Client: The site I have in mind features an aspartate in an exposed loop, just ahead of an asparagine, a proline and a tyrosine. It belongs to the Rho-binding antiterminator from Pseudoalteromonas, and my binder is an antibody Fv.

The target sequence is: MLSCEQHDYLEVACVYHFELEVTTTDGHSYLGLAKDVRYENKTQCLVLESGSVQNAVSIAQITSLVALTDNPYFQRVDAGF

The starting heavy and light chains are: VH: QVQLQQSGPELVKPGVSVKISCKASGYTFTLHNMYWVKQRPGQGLEWIGWIFPAIGYTKYNEKFKGKATLTADTSSSTASMQLSSLTSEDSAVYFCARIYFGVMDYWGQGTSVTVSS VL: DIVLTQSPASLAVSLGQRATISCRASESVELGFTKFLNWYQQKPGQPPKLLIYRASNLESGIPARFSGSGSRTDFTLTINPVEADDVATYYCQQRKNGRYTFGSGTKLEIK

Co-folded model of the target and the binder:
Amino acid sequence: MLSCEQHDYLEVACVYHFELEVTTTDGHSYLGLAKDVRYENKTQCLVLESGSVQNAVSIAQITSLVALTDNPYFQRVDAGF
Amino acid sequence: QVQLQQSGPELVKPGVSVKISCKASGYTFTLHNMYWVKQRPGQGLEWIGWIFPAIGYTKYNEKFKGKATLTADTSSSTASMQLSSLTSEDSAVYFCARIYFGVMDYWGQGTSVTVSS
Amino acid sequence: DIVLTQSPASLAVSLGQRATISCRASESVELGFTKFLNWYQQKPGQPPKLLIYRASNLESGIPARFSGSGSRTDFTLTINPVEADDVATYYCQQRKNGRYTFGSGTKLEIK
Repeated sequence: MLSCEQHDYLEVACVYHFELEVTTTDGHSYLGLAKDVRYENKTQCLVLESGSVQNAVSIAQITSLVALTDNPYFQRVDAGF
Repeated sequence: QVQLQQSGPELVKPGVSVKISCKASGYTFTLHNMYWVKQRPGQGLEWIGWIFPAIGYTKYNEKFKGKATLTADTSSSTASMQLSSLTSEDSAVYFCARIYFGVMDYWGQGTSVTVSS
Repeated sequence: DIVLTQSPASLAVSLGQRATISCRASESVELGFTKFLNWYQQKPGQPPKLLIYRASNLESGIPARFSGSGSRTDFTLTINPVEADDVATYYCQQRKNGRYTFGSGTKLEIK
């Protein structure tokens, strides 16, 4: 589960459409441009876009974010601890 | 169609400065960093630095600090690199390149800089 | 900075045979599950062309006879089978922590 500071990194990523690799609690990884944070099915989700396809990833299930876009804000964010 | 069009070749004398431009088209300039790479004849590739155009933030290879200055003009979608105090060691082909998903997927055609007395 | 050591510096391979190029990093180029190691092909007079990204992912439009493998500090580019169009110089490249380095290059020739 991401902290308040870690949610700020998601907002920055969505503003600039950073390319992210997002890992979830089940060990799966998702690649895409950070587009938005939305509620889908009463769950707060990070929307990732890869080509013409969008994936909604539950923020509560995110264990790590890796920025594939070089940027001044972060390279990696680990949820929890 | 993503394109990176670099300025033409430069023949210059030692001690002066040169500015190489890289005009981007076919994508949103502010959403992708621009990278600069040096290649001397018969040598490998050297990373110079990158610029984050949205706010002008730069990161340099330590070897090129003081030598290279990276800038970006978002209104013209143009990244530029200034090389200062040129010596024969600066004679090379210089490339700009875009990053997409962590890889340099599009490269400019290269700009040859020749420093001769 | 992370130093990338490529071997061999040059390689001559018969058409139809396998070429193997090694890239060794002075420290791990991984962060989490992400392997910040890419492979590029460069022919004379041309800019480099991306072949493999994040160690093992084949770039769109690149033939399946190119493959990459490895982890942490040891990485391999494999071309199997080698074709005449593969005559080029090959570079590994890392980008961990927003700092980029390239290997010294491996020149592939047909014998």

Consultant: Every structure and outcome here is a computational prediction, and none comes from an assay. Numbering runs sequentially along each chain. Antibody residues are marked heavy or light, and unmarked residues are the target's. Each candidate is compared with the parent, the best design up to that point.

Client: What does light F36R do in CDR-L1?

Consultant: It underperforms the starting design in silico. Neither has a reliable pose, so there are no contacts to explain the effect of trading an aromatic ring for a positive charge. The starting design remains the parent.

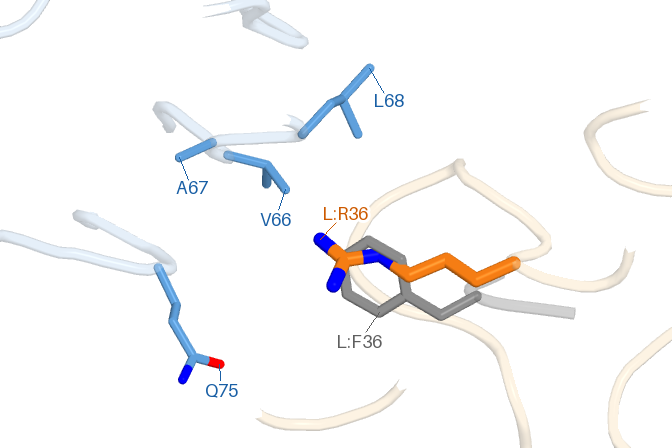
Light F36R near target Val66, Leu68 and Gln75, with the old side chain gray, the new one orange and target residues blue. Here and below, any dashes link polar atoms that lie close in one sampled model; the text follows the consensus of the predictions, so the two can differ.

Client: And heavy L31W, in CDR-H1?

Consultant: Predicted affinity increases, and this becomes the parent. Where the leucine version has no dependable placement, heavy Trp31 rests against His17 and Leu33. Its broad ring probably covers that patch better than leucine can, helping to settle the antibody in one position.

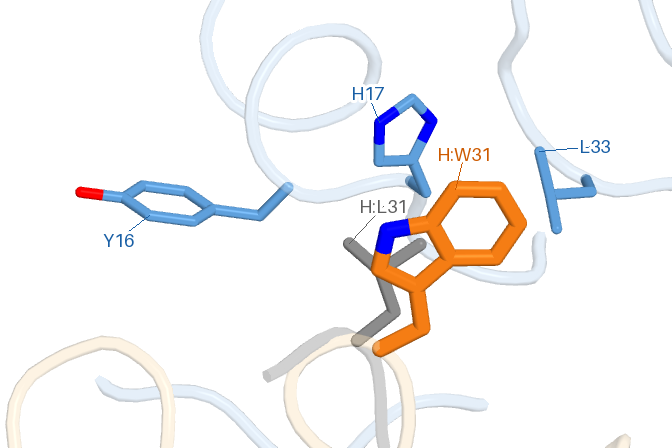
Heavy L31W with target Tyr16, His17 and Leu33.

Client: How does heavy N33D+Y57E+F101L compare?

Consultant: It scores far below the parent and cannot be placed reliably. In the parent, heavy Asn33 hydrogen-bonds to the Asp70 backbone, and heavy Tyr57 lies against Pro72. Heavy Phe101, in CDR-H3, contacts Glu19, Leu31, Gly32 and Leu68, and its backbone bonds to Glu19. Adding acids near Asp70 while removing two rings plausibly costs both charge compatibility and packing, though the effects cannot be separated.

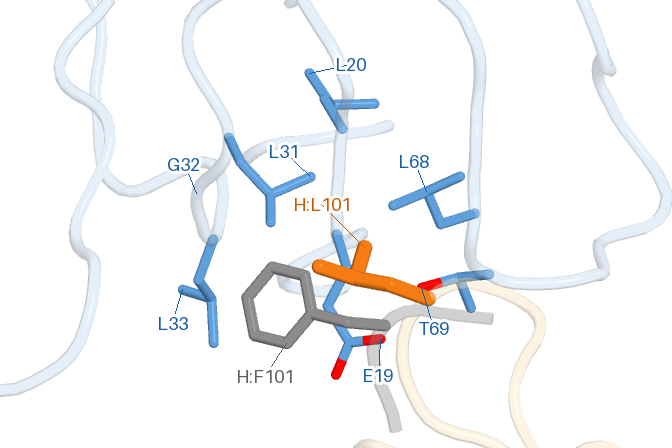
Heavy F101L laid onto the parent's pose, with target Glu19, Leu31, Gly32 and Leu68.

Client: What about heavy N33G+Y35F+I99V?

Consultant: This candidate underperforms in silico. Glycine at heavy 33 loses the bond to the Asp70 backbone, and phenylalanine lacks the hydroxyl that lets heavy Tyr35 bond to Asp70. Heavy 99 only grazes the target with either side chain. New contacts form at Pro72, Leu68 and Glu21, but light Arg95 and light Phe36 each lose one. The weakened hold on Asp70 is a likely cause.

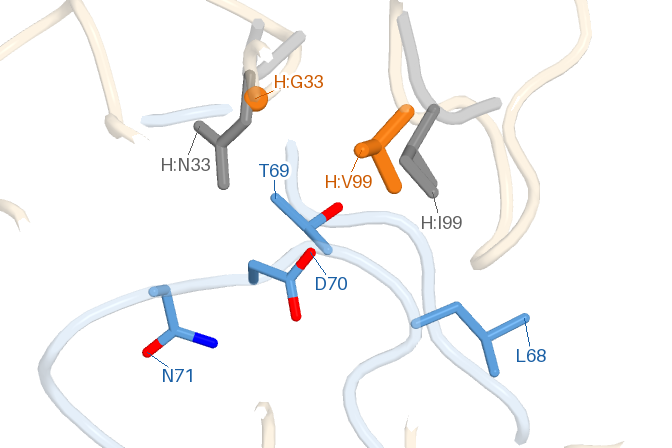
Heavy N33G and I99V with target Leu68, Thr69 and Asp70.

Client: Take heavy F52I+Y100N with light R95G.

Consultant: Predicted affinity decreases sharply, and the pose becomes uncertain. The parent's heavy Phe52, in CDR-H2, nestles against Tyr16, Phe18 and Pro72. Light Arg95, in CDR-L3, forms a salt bridge with Asp70 and bonds to the Leu68 backbone, neither of which glycine can reproduce. Heavy Tyr100 only brushes Glu19, so I suspect the other two mutations more.

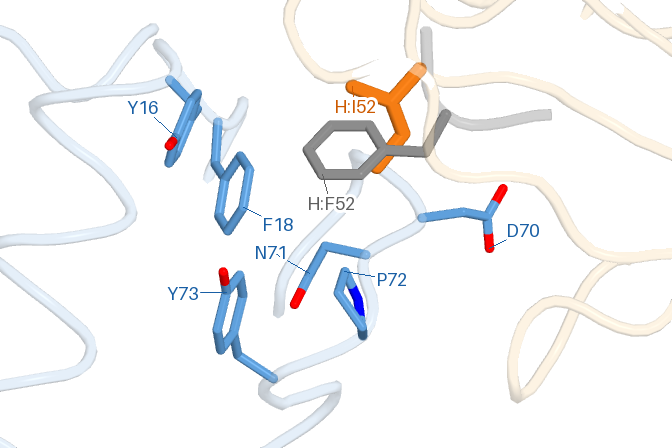
Heavy F52I with target Tyr16, Phe18 and Pro72.

Client: And heavy N33G+F52Y with light G98A?

Consultant: It scores below the parent. Heavy Tyr52 stays against Tyr16 and Phe18, bonds to the Tyr16 backbone and exchanges Pro72 for Thr69. Light Ala98 presses on Asp70, which the glycine hardly reaches. But the hydrogen bonds from heavy 33 and heavy Tyr35 to Asp70 both disappear. Both candidates carrying heavy N33G lose them, which suggests the asparagine matters, although it is never changed alone.

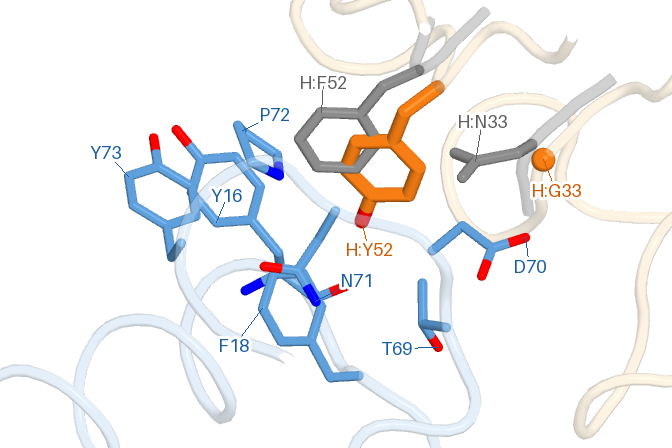
Heavy F52Y and N33G with target Tyr16, Phe18, Thr69 and Asp70.

Client: Where does heavy I99R with light L31M+N97Y land?

Consultant: It underperforms in silico, with no trustworthy pose. In the parent, heavy Ile99 sits just within reach of Glu19 and Leu68, light Leu31 leans on Gln75 and Arg76, and the light Asn97 backbone bonds to Gln75. Arginine and tyrosine may be too bulky for their places, but that is conjecture. The heavy L31W design is still the parent.

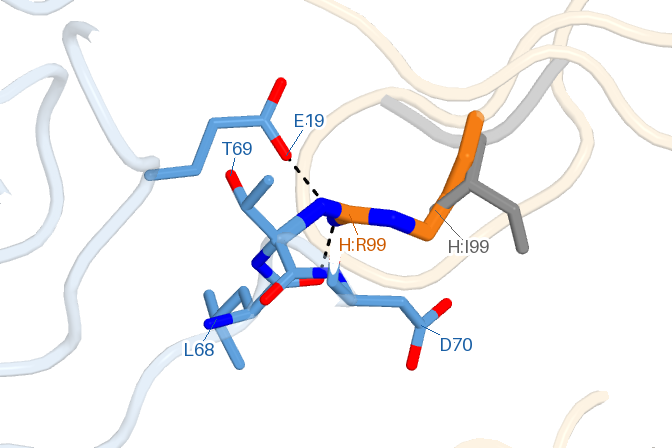
Heavy I99R with target Glu19, Leu68 and Asp70.

Client: What happens with light G98S alone?

Consultant: Predicted affinity is essentially unchanged, so the parent stays. Serine replaces a glancing contact with packing and a hydrogen bond to Asp70, and heavy Trp31 gains a bond to His17. Meanwhile heavy Trp31 leaves Leu33, heavy His32 loses its bond to Glu19, and light Phe36 leaves Gln75. The gains and losses may cancel.

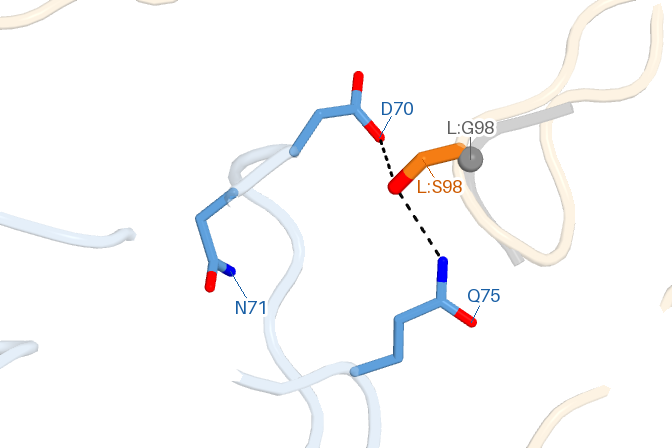
Light G98S with target Asp70, Asn71 and Gln75.

Client: And heavy Y57F, in CDR-H2?

Consultant: It scores level with the parent and is not kept. Both rings rest on Pro72, so the tyrosine hydroxyl seems to contribute little.

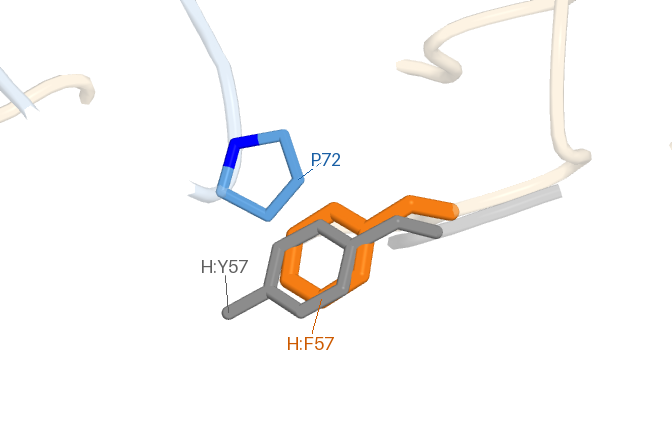
Heavy Y57F with target Pro72.

Client: What about heavy Y57W?

Consultant: That outperforms the parent in silico and replaces it. Tyrosine contacts only Pro72, whereas heavy Trp57 also spreads across Tyr16, Phe18, Asn71 and Tyr73. Heavy Phe52 gives up Phe18 and Pro72 for Thr69, heavy Ala54 leaves Tyr16, and heavy Asn33 closes on Asp70. Since phenylalanine makes no difference, the benefit probably comes from the larger ring filling this aromatic patch.

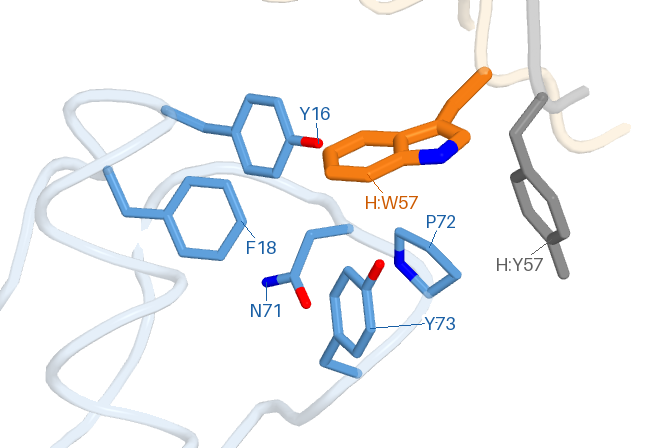
Heavy Y57W with target Tyr16, Phe18, Asn71, Pro72 and Tyr73.

Client: How does heavy G102V fare, in CDR-H3?

Consultant: Predicted affinity decreases. Valine packs against Leu68, which glycine scarcely touches, and a few contacts appear elsewhere. However, heavy Trp57 loses Tyr16, Phe18 and Tyr73. The added bulk may shift the antibody enough to sacrifice more valuable packing some distance away.

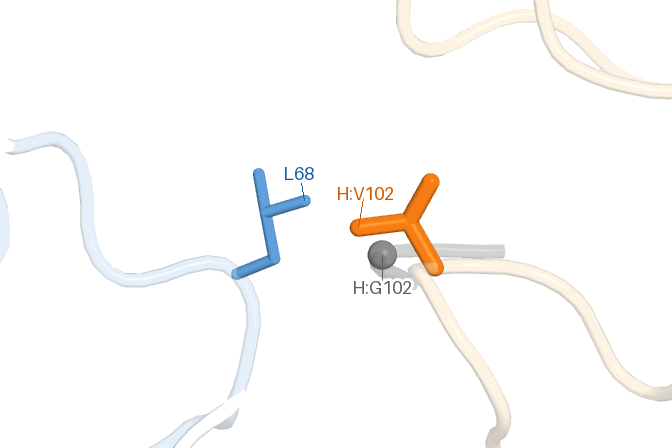
Heavy G102V with target Leu68.

Client: And light G32D, in CDR-L1?

Consultant: The candidate scores on a par with the parent, which stays. Glycine just skims Arg76, while aspartate forms a salt bridge with it, bonds to Ser64 and contacts Val66. The contacts do not explain the tie, though stripping water from charged groups can cost as much as pairing them returns.

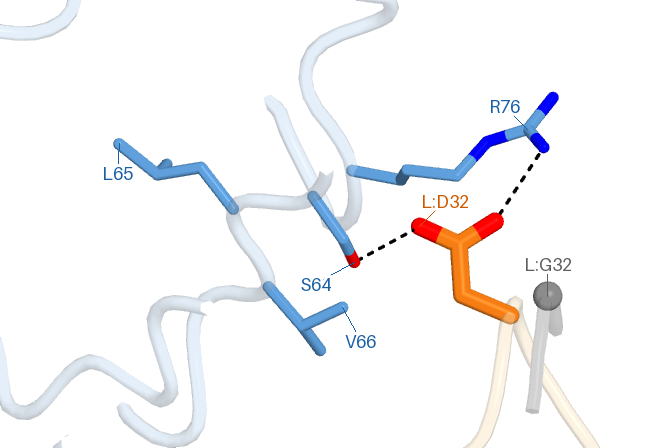
Light G32D with target Ser64, Val66 and Arg76.

Client: What does light N97G do?

Consultant: In silico it performs much like the parent and is not adopted. The bond from light 97 to Gln75 uses the backbone, so it survives. Heavy His32 gains packing on Glu19, and light Phe33 loses Thr23. The asparagine side chain looks dispensable.

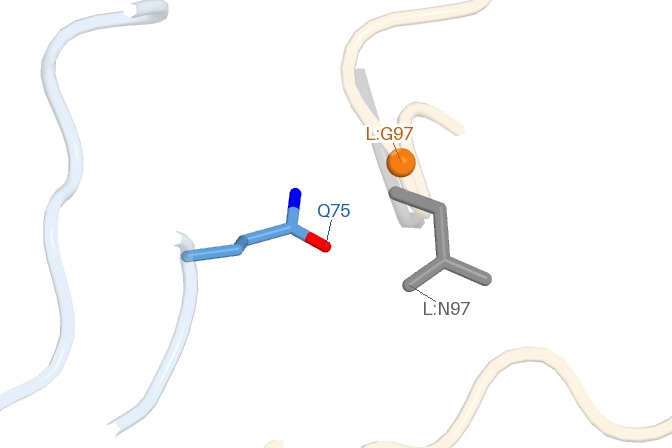
Light N97G with target Gln75.

Client: Consider light T34I+N97E+G98S.

Consultant: It scores above the parent, and all three mutations carry forward. In CDR-L1, light Ile34 trades the threonine's hydrogen bond to Glu21 for packing on Glu21 and Leu68. Light Glu97 keeps the backbone bond to Gln75 and adds packing there, and light Ser98 again bonds to Asp70. The serine alone is neutral in an earlier parent, so the extra packing at the other two positions is a plausible source, but neither mutation is isolated.

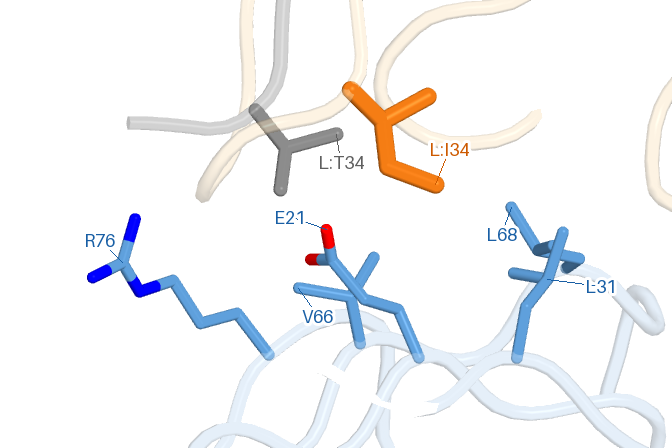
Light T34I with target Glu21 and Leu68.

Client: And heavy H32D+Y35I with light L31K?

Consultant: Predicted affinity decreases, so the parent stands. Heavy His32 hydrogen-bonds to Glu19, whereas aspartate puts one negative charge beside another. Heavy Ile35 loses both the tyrosine's bond to Asp70 and its packing there. Light Lys31 keeps the leucine's contacts with Gln75 and Arg76 and adds a bond to Gln75, so the heavy mutations look the likelier liabilities.

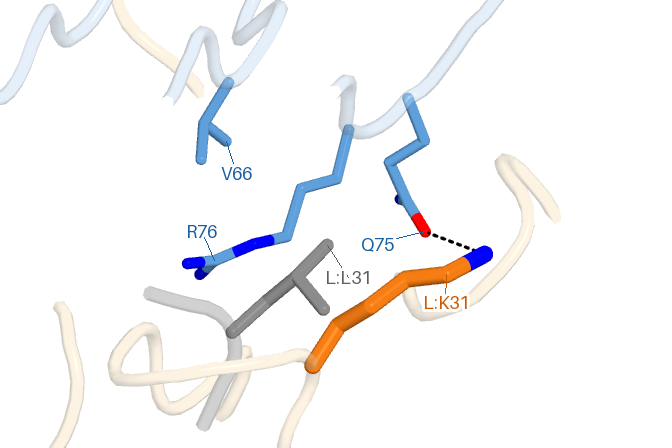
Light L31K with target Val66, Gln75 and Arg76.

Client: What about light F33L+R95K+Y100R?

Consultant: This candidate outperforms the parent in silico and takes its place. Light Leu33 keeps the backbone bond and packing at Glu21 but drops Thr23. Light Lys95 preserves the arginine's salt bridge to Asp70 and bond to the Leu68 backbone. Light Arg100 makes no lasting contact, where tyrosine grazes Asp70. The backbone bond to Gln75 passes from light Glu97 to light Lys96, and light Ser98 leaves Asp70. These contacts do not account for the gain, although extra positive charge may suit this acidic surface.

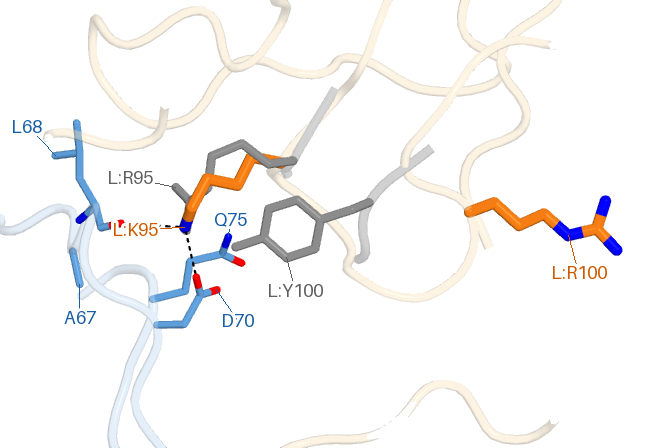
Light R95K and Y100R with target Leu68, Asp70 and Gln75.

Client: Which design is best overall?

Consultant: That last candidate, which scores far above the starting design and has a confidently predicted interface. It carries heavy L31W+Y57W and light F33L+T34I+R95K+N97E+G98S+Y100R.

Its sequences are: VH: QVQLQQSGPELVKPGVSVKISCKASGYTFTWHNMYWVKQRPGQGLEWIGWIFPAIGWTKYNEKFKGKATLTADTSSSTASMQLSSLTSEDSAVYFCARIYFGVMDYWGQGTSVTVSS VL: DIVLTQSPASLAVSLGQRATISCRASESVELGLIKFLNWYQQKPGQPPKLLIYRASNLESGIPARFSGSGSRTDFTLTINPVEADDVATYYCQQKKESRRTFGSGTKLEIK

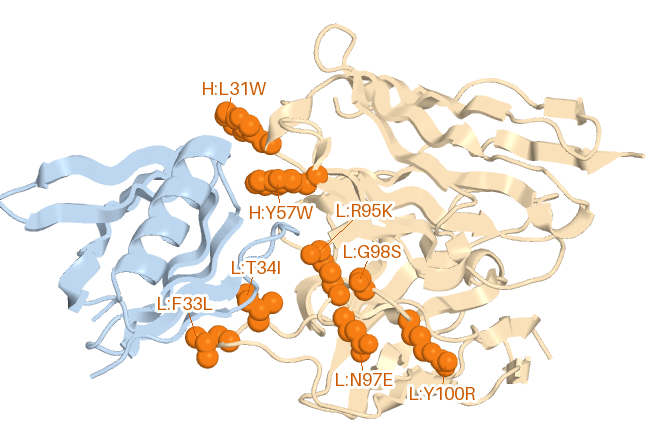
The final complex, with the target pale blue, the binder pale orange and side chains that differ from the start as orange spheres.

Client: So what does this target want from a binder?

Consultant: The predictions favor large aromatic rings at two patches: heavy Trp31 against His17 and Leu33, and heavy Trp57 across Tyr16, Phe18 and Pro72. Those are the only gains traced to single mutations. Heavy Phe52 adds packing at Tyr16, and heavy Phe101 covers Glu19, Leu31 and Gly32.

Around Asp70, they favor hydrogen-bond donors, heavy Asn33 and Tyr35, with a positive side chain at light 95. Glu19 pairs with heavy His32. Nonpolar light Leu31, Leu33, Ile34 and Phe36 cover the surface from Glu21 through Val66 and Leu68 to Arg76, while Gln75 takes a backbone bond from CDR-L3.

They disfavor acids beside Glu19 or Asp70, removal of the Asp70 partners and shrinking of the contacting heavy-chain rings, though that evidence comes from combined mutations. Valine at heavy 102 is also best avoided. Extra polar contacts from light 32 or light 98 bring no predicted gain alone, so judge each new contact together with what the rest of the interface gives up.